Sculpting a nanobody against a bacterial dehydratase

The target was 4a-hydroxytetrahydrobiopterin dehydratase from Sessilibacter corallicola: MSQYSQMNERDIDQELSRLIGWIKIESEGIAKLEKVFSYRDYQQAVQSAQRVADLADEHNHHPLLIIEWGKLTVQWWTHSANGLSETDFNLARATDDLLFVPQ

The starting binder was a nanobody: QVQLQESGGGLVQPGGSLRLSCTASESNSSISSVGWYRQISGKERELVARISNLGGRTDYSDSVKGRFTITRDNTKNTVYLQMNSLKRGDTAVYYCNAFLVGRGSIGDIWGQGTQVTVSS

Predicted complex (target, then binder):
Amino acid sequence: MSQYSQMNERDIDQELSRLIGWIKIESEGIAKLEKVFSYRDYQQAVQSAQRVADLADEHNHHPLLIIEWGKLTVQWWTHSANGLSETDFNLARATDDLLFVPQ
Amino acid sequence: QVQLQESGGGLVQPGGSLRLSCTASESNSSISSVGWYRQISGKERELVARISNLGGRTDYSDSVKGRFTITRDNTKNTVYLQMNSLKRGDTAVYYCNAFLVGRGSIGDIWGQGTQVTVSS
């Protein structure tokens, strides 16, 4: 099965249990992974978004990034699958490893 | 290719301790994080703890917080899981995982697993 193929619900639940702080949401009938990262200010959120954007370009798979004061929301999904694929879970883990949130 | 060698499993009484070790066959700059997962009989493999390469950030599942500690010794390419206050519910096969993030590639390397049995 392709790493870009739509996953079934059991596999989604299984992979989700292997993440911390990511939730499954549904937006316009499409399952997506979402995590919110908190920062001291807007610039830290922007810098973190840029790091995720670089990761996305390296892997030719791109998330929704929403930047607000002290907050970055990251959503991963696979457009061609109309939902979640293995790639989305791998990139969620890579996002966690990439982002350091100082207190 | 990086290979992971696990050790330290065994039989222990409730309340006891074990330390698991996971040694990588070589250092590899693509290793993004190393972690421990476990498979309780009849269940799917679940995250226990992980430590990221960047900044040494650690994450723990709720079921082990305060009892387990993950650490890294970069001079030995080794990650340790110190398991204290073990409970019967911790009985599982424990797998080491290395998560690799390289240029245009992303994937997991798994160890063979080591059995931890908590029984009186």
């Amino acid at each position: 099965m392709s790493q870009y193929s739509q996953m079934n619900e059991r596999d989604i639940d299984q992979e989700l249990s292997r993440l911390i702080g990511w939730i499954k949401i549904e937006s316009e009938g499409i399952a997506k992974l979402e995590k919110v990262f908190s920062y001291r200010d807007y610039q830290q959120a922007v810098q973190s978004a840029q790091r995720v954007a670089d990761l996305a370009d390296e892997h030719n798979h791109h998330p929704l990034l929403i930047i607000e004061w002290g907050k970055l929301t990251v959503q991963w999904w696979t457009h061609s699958a109309n939902g979640l694929s293995e790639t989305d879970f791998n990139l969620a883990r890579a996002t966690d490893d990439l982002l350091f949130v100082p207190q | 290719q990086v290979q992971l060698q696990e050790s330290g499993g065994g039989l222990v009484q409730p309340g006891g301790s074990l330390r698991l070790s996971c040694t990588a066959s070589e250092s590899n700059s693509s290793i993004s994080s190393v972690g421990w997962y476990r498979q309780i009989s009849g269940k799917e493999r679940e995250l226990v703890a992980r430590i990221s390469n960047l900044g040494g950030r650690t994450d723990y599942s709720d079921s082990v917080k305060g009892r387990f500690t993950i650490t890294r010794d970069n001079t030995k390419n080794t990650v340790y899981l110190q398991m204290n206050s073990l409970k019967r519910g911790d009985t599982a096969v424990y797998y080491c995982n290395a998560f690799l993030v390289g240029r245009g590639s992303i994937g997991d390397i798994w160890g063979q697993g080591t059995q931890v049995t908590v029984s009186s």

The site was largely helical, centred on the target's Asn90 to Leu98, with Arg18 and His59 nearby. Numbering runs sequentially along each chain, not by an antibody scheme. Every structure and binding effect here was a prediction from modelled interfaces, and nothing was measured.

We began with Ser32→Arg, Arg103→Asn and Asp108→Gly, a variant predicted to be a far weaker binder than the starting design. Ser32 had hydrogen-bonded to the target's Asp97, Asp108 had formed a salt bridge with its Arg93, and Arg103 had only grazed its Glu58. The variant had no reliable placement, so its new contacts were unknown.

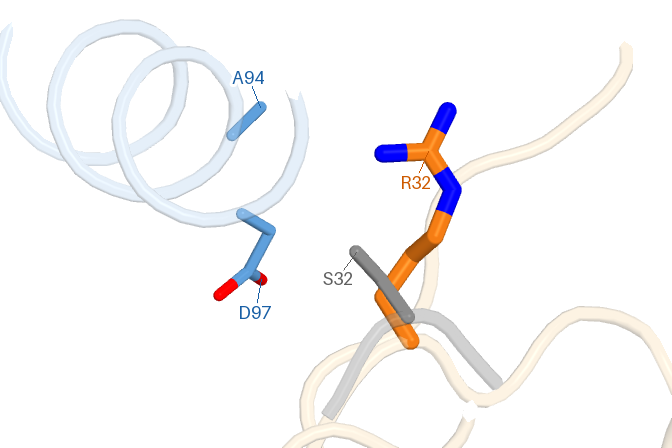
Ser32→Arg beside the target's Ala94 and Asp97, with the old side chain gray, the new one orange and target residues blue. In every panel, a dashed line is a polar contact in that particular model; the text counts only contacts that most of the models share.

With Ser33→Gly and Asp108→Gln, the binder was expected to bind far less readily. This step removed a hydroxyl that had bonded to the target's Asp97 and the charge that had paired with its Arg93. No trustworthy complex emerged to show whether anything replaced them.

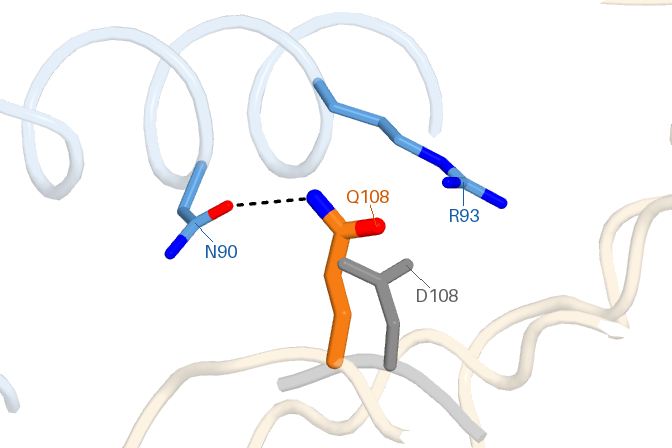
Asp108→Gln with the target's Asn90 and Arg93.

Next to the starting design, the Ser33→His and Ile106→Glu variant was modelled to bind far worse. Ile106 had rested against the target's His59, Asn90 and Leu91. A charge may have been unwelcome on that patch, but histidine also displaced the small hydrogen-bonding serine, and the pose was unresolved.

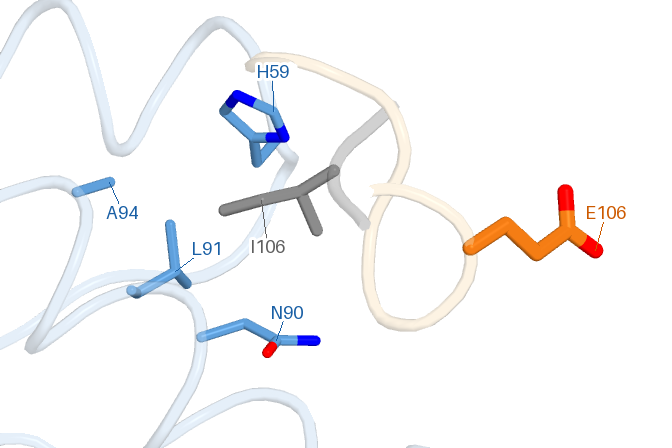
Ile106→Glu laid onto the earlier pose, with the target's His59, Asn90, Leu91 and Ala94.

Following Leu54→Tyr, Val101→Ser and Gly104→Val, predicted binding was far poorer. Leu54 had leaned on the target's Leu98 and Val101 on its Ala94, while Gly104 had skimmed its Glu58 and His59. Two nonpolar contacts were altered at once, and without a credible pose neither could be singled out.

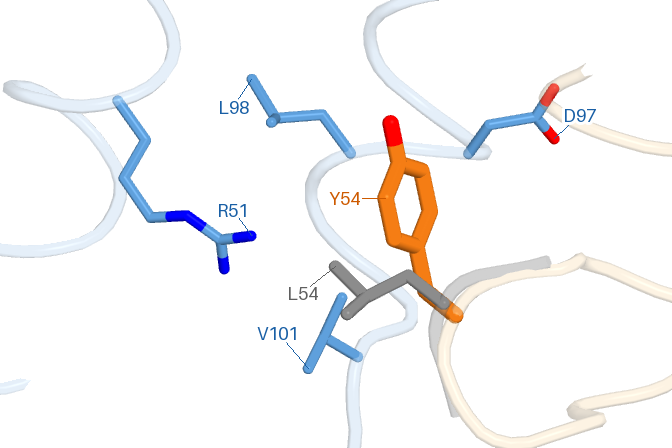
Leu54→Tyr near the target's Arg51, Asp97, Leu98 and Val101.

Then came Phe99→Tyr and Asp108→Ser, and binding dropped steeply, per the model. Phe99 had lain across the target's Asn90, Arg93 and Ala94. An added hydroxyl might have crowded that surface, although the neighbouring salt bridge was given up too, and the binder's position was uncertain.

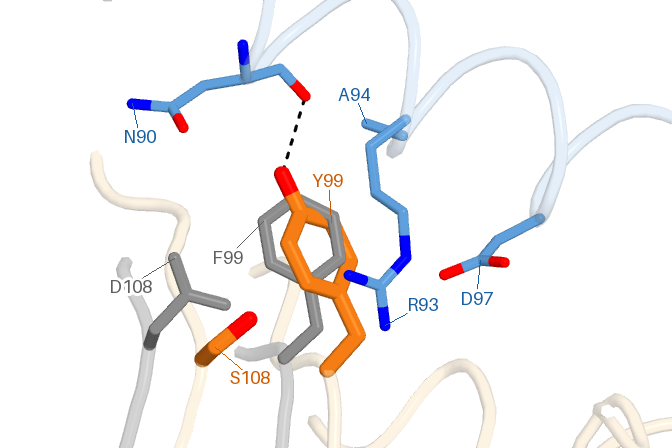
Phe99→Tyr and Asp108→Ser with the target's Asn90, Arg93, Ala94 and Asp97.

Computed binding after Ser33→Thr, Ile106→Val and Asp108→Glu moved sharply downward. These substitutions kept the hydroxyl facing the target's Asp97, the nonpolar group by its Leu91 and the acid by its Arg93. Even so, no dependable pose was found, suggesting that shape and reach mattered alongside chemical class.

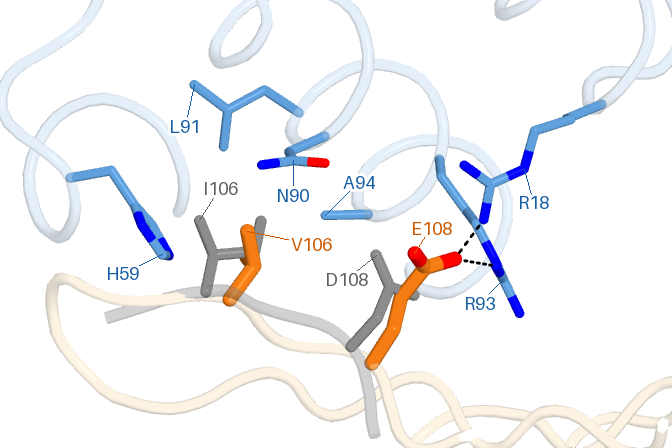
Ile106→Val and Asp108→Glu with the target's Asn90, Leu91 and Arg93.

The Arg50→Asn, Leu54→Ile and Phe99→Leu variant was a stronger predicted binder and became the best design so far. Arg50's salt bridges to the target's Asp96 and Asp97 gave way to a hydrogen bond from Asn50 to its Arg93. Leu99 covered the same residues as phenylalanine, while Ile54 only brushed the target. Ser33 gained a bond to the target's Arg93, and framework residues 45 and 47 gained bonds to its Ser17, though Asp108 lost its salt bridge. Perhaps the smaller leucine let the binder resettle, but the three substitutions shared the credit.

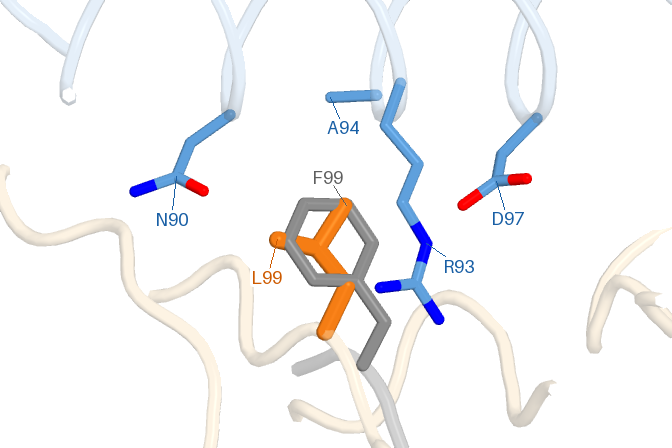
Phe99→Leu against the target's Asn90, Arg93, Ala94 and Asp97.

On that new base, Ser33→Pro, Gly35→Ser and Leu99→Ser gave a binder expected to engage far less readily. Proline could not donate the hydrogen bonds Ser33 had offered to the target, Gly35 had sat at the edge of its Arg93, and serine offered little of leucine's packing surface. The model could not place the variant convincingly.

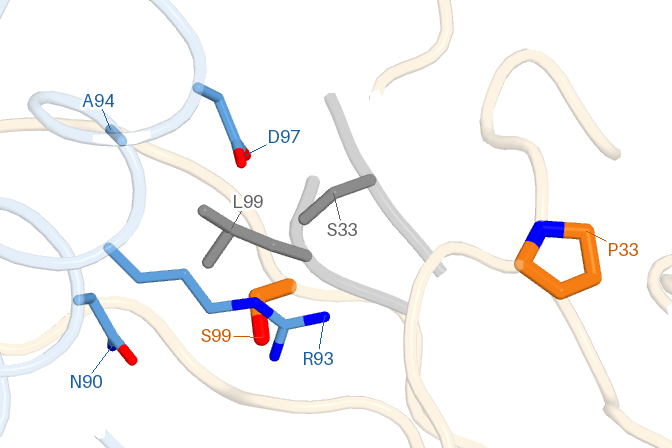
Leu99→Ser and Ser33→Pro laid onto the earlier pose, with the target's Asn90, Arg93, Ala94 and Asp97.

Beside the best design so far, the Asn97→Asp, Leu99→Trp and Gly104→Val variant was predicted to bind far worse. Asn97 had hydrogen-bonded to the target's Arg93, and Gly104 had paired backbones with its Glu58. Tryptophan may have been too bulky for leucine's place on the helix, but no settled pose was available to check.

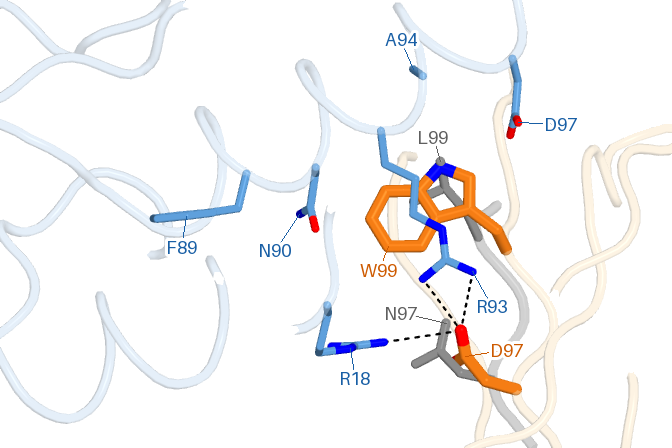
Leu99→Trp and Asn97→Asp near the target's Arg18, Asn90, Arg93 and Ala94.

Following Asn50→Arg, Arg57→Gly and Asp108→Gln, the target was expected to be bound better, and all three were carried forward. The restored Arg50 again bridged to the target's Asp96 and Asp97, despite lying near its positive Arg93. Gly57 gave up packing on the target's Phe100 but removed a positive charge from beside its Lys35, plausibly easing repulsion. Gln108 hydrogen-bonded to the target's Asn90, where the aspartate had been making little contact. This same glutamine had been part of a steep loss in the second step, so context evidently mattered.

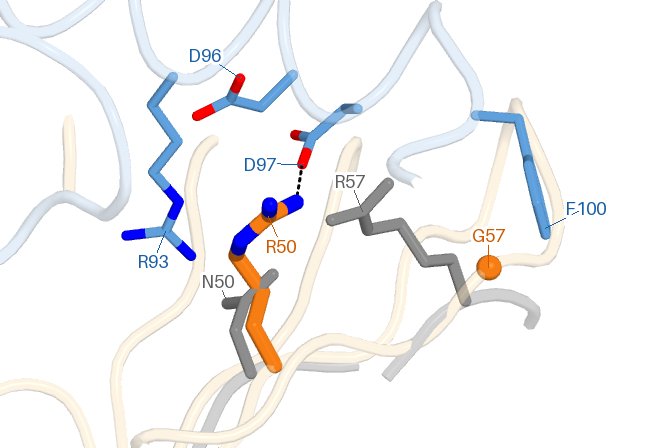
Asn50→Arg and Arg57→Gly with the target's Arg93, Asp96, Asp97 and Phe100.

With Ser33→Lys, Arg50→Gln and Arg103→Tyr, binding fell heavily, per the model. Glutamine could not keep Arg50's salt bridges, and lysine put a long positive side chain where serine had bonded to the target's Arg93 and Asp97. Arg103 had been peripheral. The pose was too uncertain to test these explanations.

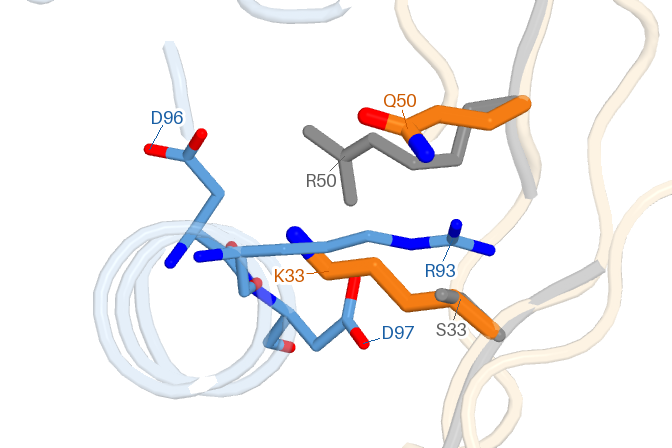
Ser33→Lys and Arg50→Gln laid onto the earlier pose, with the target's Arg93, Asp96 and Asp97.

Modelled binding after Gly55→Arg, Arg103→His and Ile106→Asn went far down. Gly55 and Arg103 had made only glancing contact, whereas Ile106 had sat against the target's Asn90 and Leu91. Losing that nonpolar side chain was a plausible cause, though no reliable complex supported it.

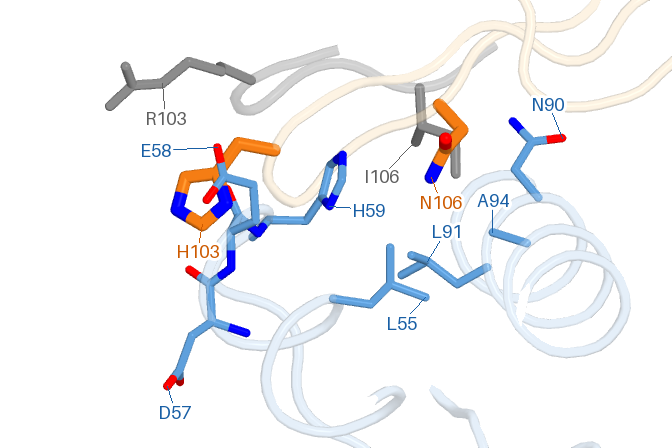
Ile106→Asn and Arg103→His laid onto the earlier pose, with the target's Glu58, His59, Asn90 and Leu91.

The Arg50→Lys and Ser105→Tyr variant was a weaker predicted binder than the best design so far. Lysine kept the salt bridge to the target's Asp97 but lost the one to its Asp96 and the packing on its Arg93. Tyr105 gained a backbone hydrogen bond with the target's His59, yet the binder's Ser33 and Tyr37 lost their bonds to Arg93. Arginine's broad, flat tip may have supported that network better than lysine's single amine.

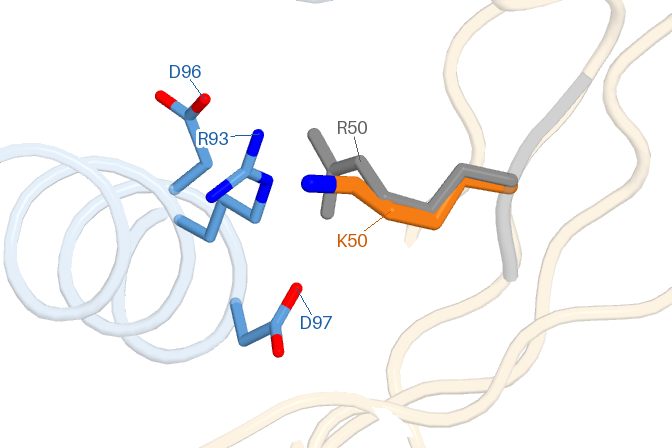
Arg50→Lys with the target's Arg93, Asp96 and Asp97.

Given Asn97→Glu and Gly104→Tyr, the binder was predicted to bind less readily. Glu97 turned a hydrogen bond with the target's Arg93 into a salt bridge, and Tyr104 kept the backbone bond to its Glu58 while adding packing on its His59. Elsewhere, Ser33 and Arg45 lost backbone bonds to the target's Arg93 and Ser17. Attractive local contacts had apparently come at a cost to the wider fit.

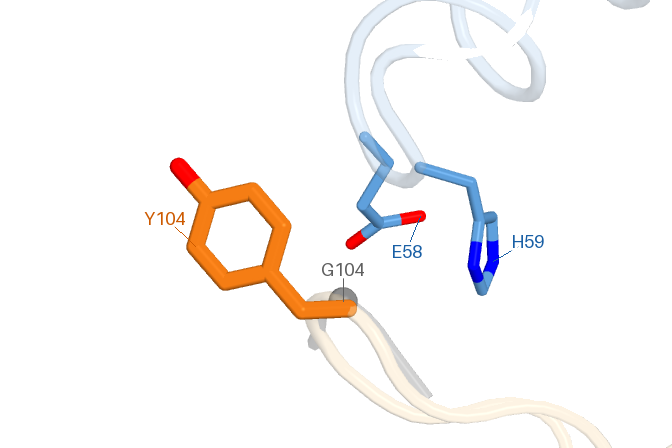
Gly104→Tyr beside the target's Glu58 and His59.

Next to the best design so far, the Ala98→Gln, Leu99→Ile and Gly104→Leu variant was computed to bind far worse. Ala98 had hardly reached the target's Arg93, while Leu99 packed on that helix and Gly104 bonded to the target's Glu58. Isoleucine's branching near the backbone, or the added bulk at either other position, might have interfered, but the binder found no clear pose.

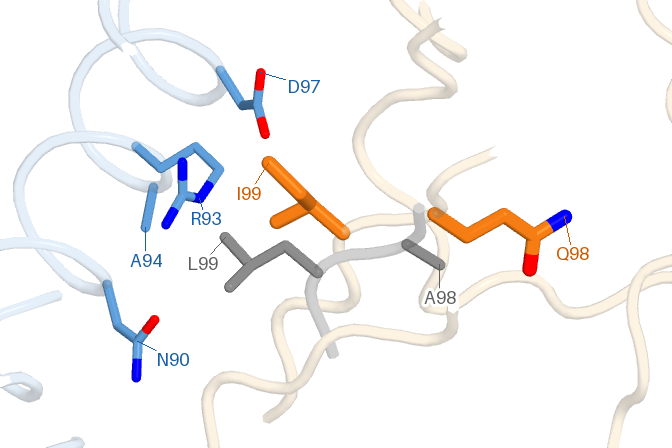
Leu99→Ile and Ala98→Gln with the target's Asn90, Arg93, Ala94 and Asp97.

Following Ser33→Gly and Gly55→Arg, predicted binding was better, and both were kept. Gly33 bonded to the target's Asp97 through its backbone, replacing serine's bonds to Arg93 and Asp97. Arg55 reached out to pack on the target's Arg51 and Val101, despite the like charge of Arg51. Leu47 regained its backbone bond with the target's Ser17, while Arg50 kept its salt bridge to Asp97 but lost Asp96. Both substitutions had appeared earlier in far weaker variants, so those losses had not ruled them out.

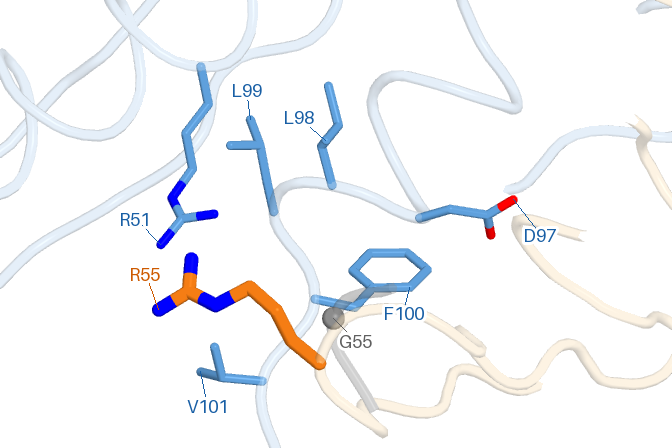
Gly55→Arg with the target's Arg51, Asp97, Leu98, Phe100 and Val101.

That design was the best overall, predicted to bind far better than the start, with a confidently modelled interface. It carried Ser33→Gly, Leu54→Ile, Gly55→Arg, Arg57→Gly, Phe99→Leu and Asp108→Gln, with Arg50 restored.

Its sequence was: QVQLQESGGGLVQPGGSLRLSCTASESNSSISGVGWYRQISGKERELVARISNIRGGTDYSDSVKGRFTITRDNTKNTVYLQMNSLKRGDTAVYYCNALLVGRGSIGQIWGQGTQVTVSS

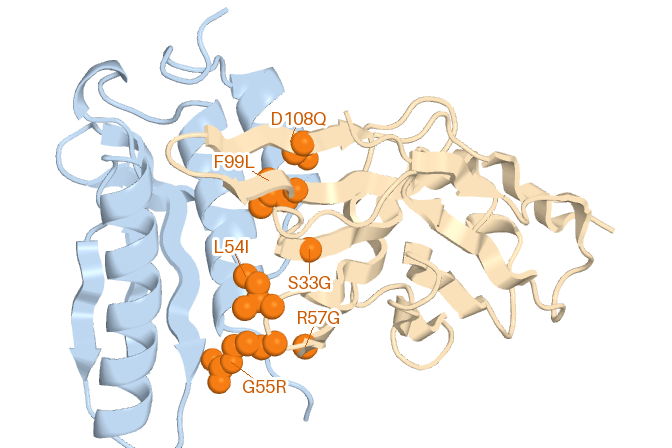
The whole final complex, target pale blue and binder pale orange, with side chains that differ from the start as orange spheres.

What did this target want? The predictions favored surrounding its Asp97 with partners: small binder residues at 32 and 33, Ser52, and an arginine at 50, although asparagine there also appeared in an improvement. Along the target's Asn90 to Ala94, they favored the aliphatic Leu99 and Ile106, with a neutral Gln108 for hydrogen bonding. Ile54 and Arg55 added packing toward the target's Leu98 and Val101, Gly57 and Gly104 made backbone bonds, and the framework held the target's Ser17 to Ile20.

The predictions disfavored variants with polar residues at binder position 106, serine or bulky rings at 99, large side chains at 33, or anything replacing Gly104. Since every step combined substitutions, these remained tendencies, and an added salt bridge was no guarantee of better predicted binding.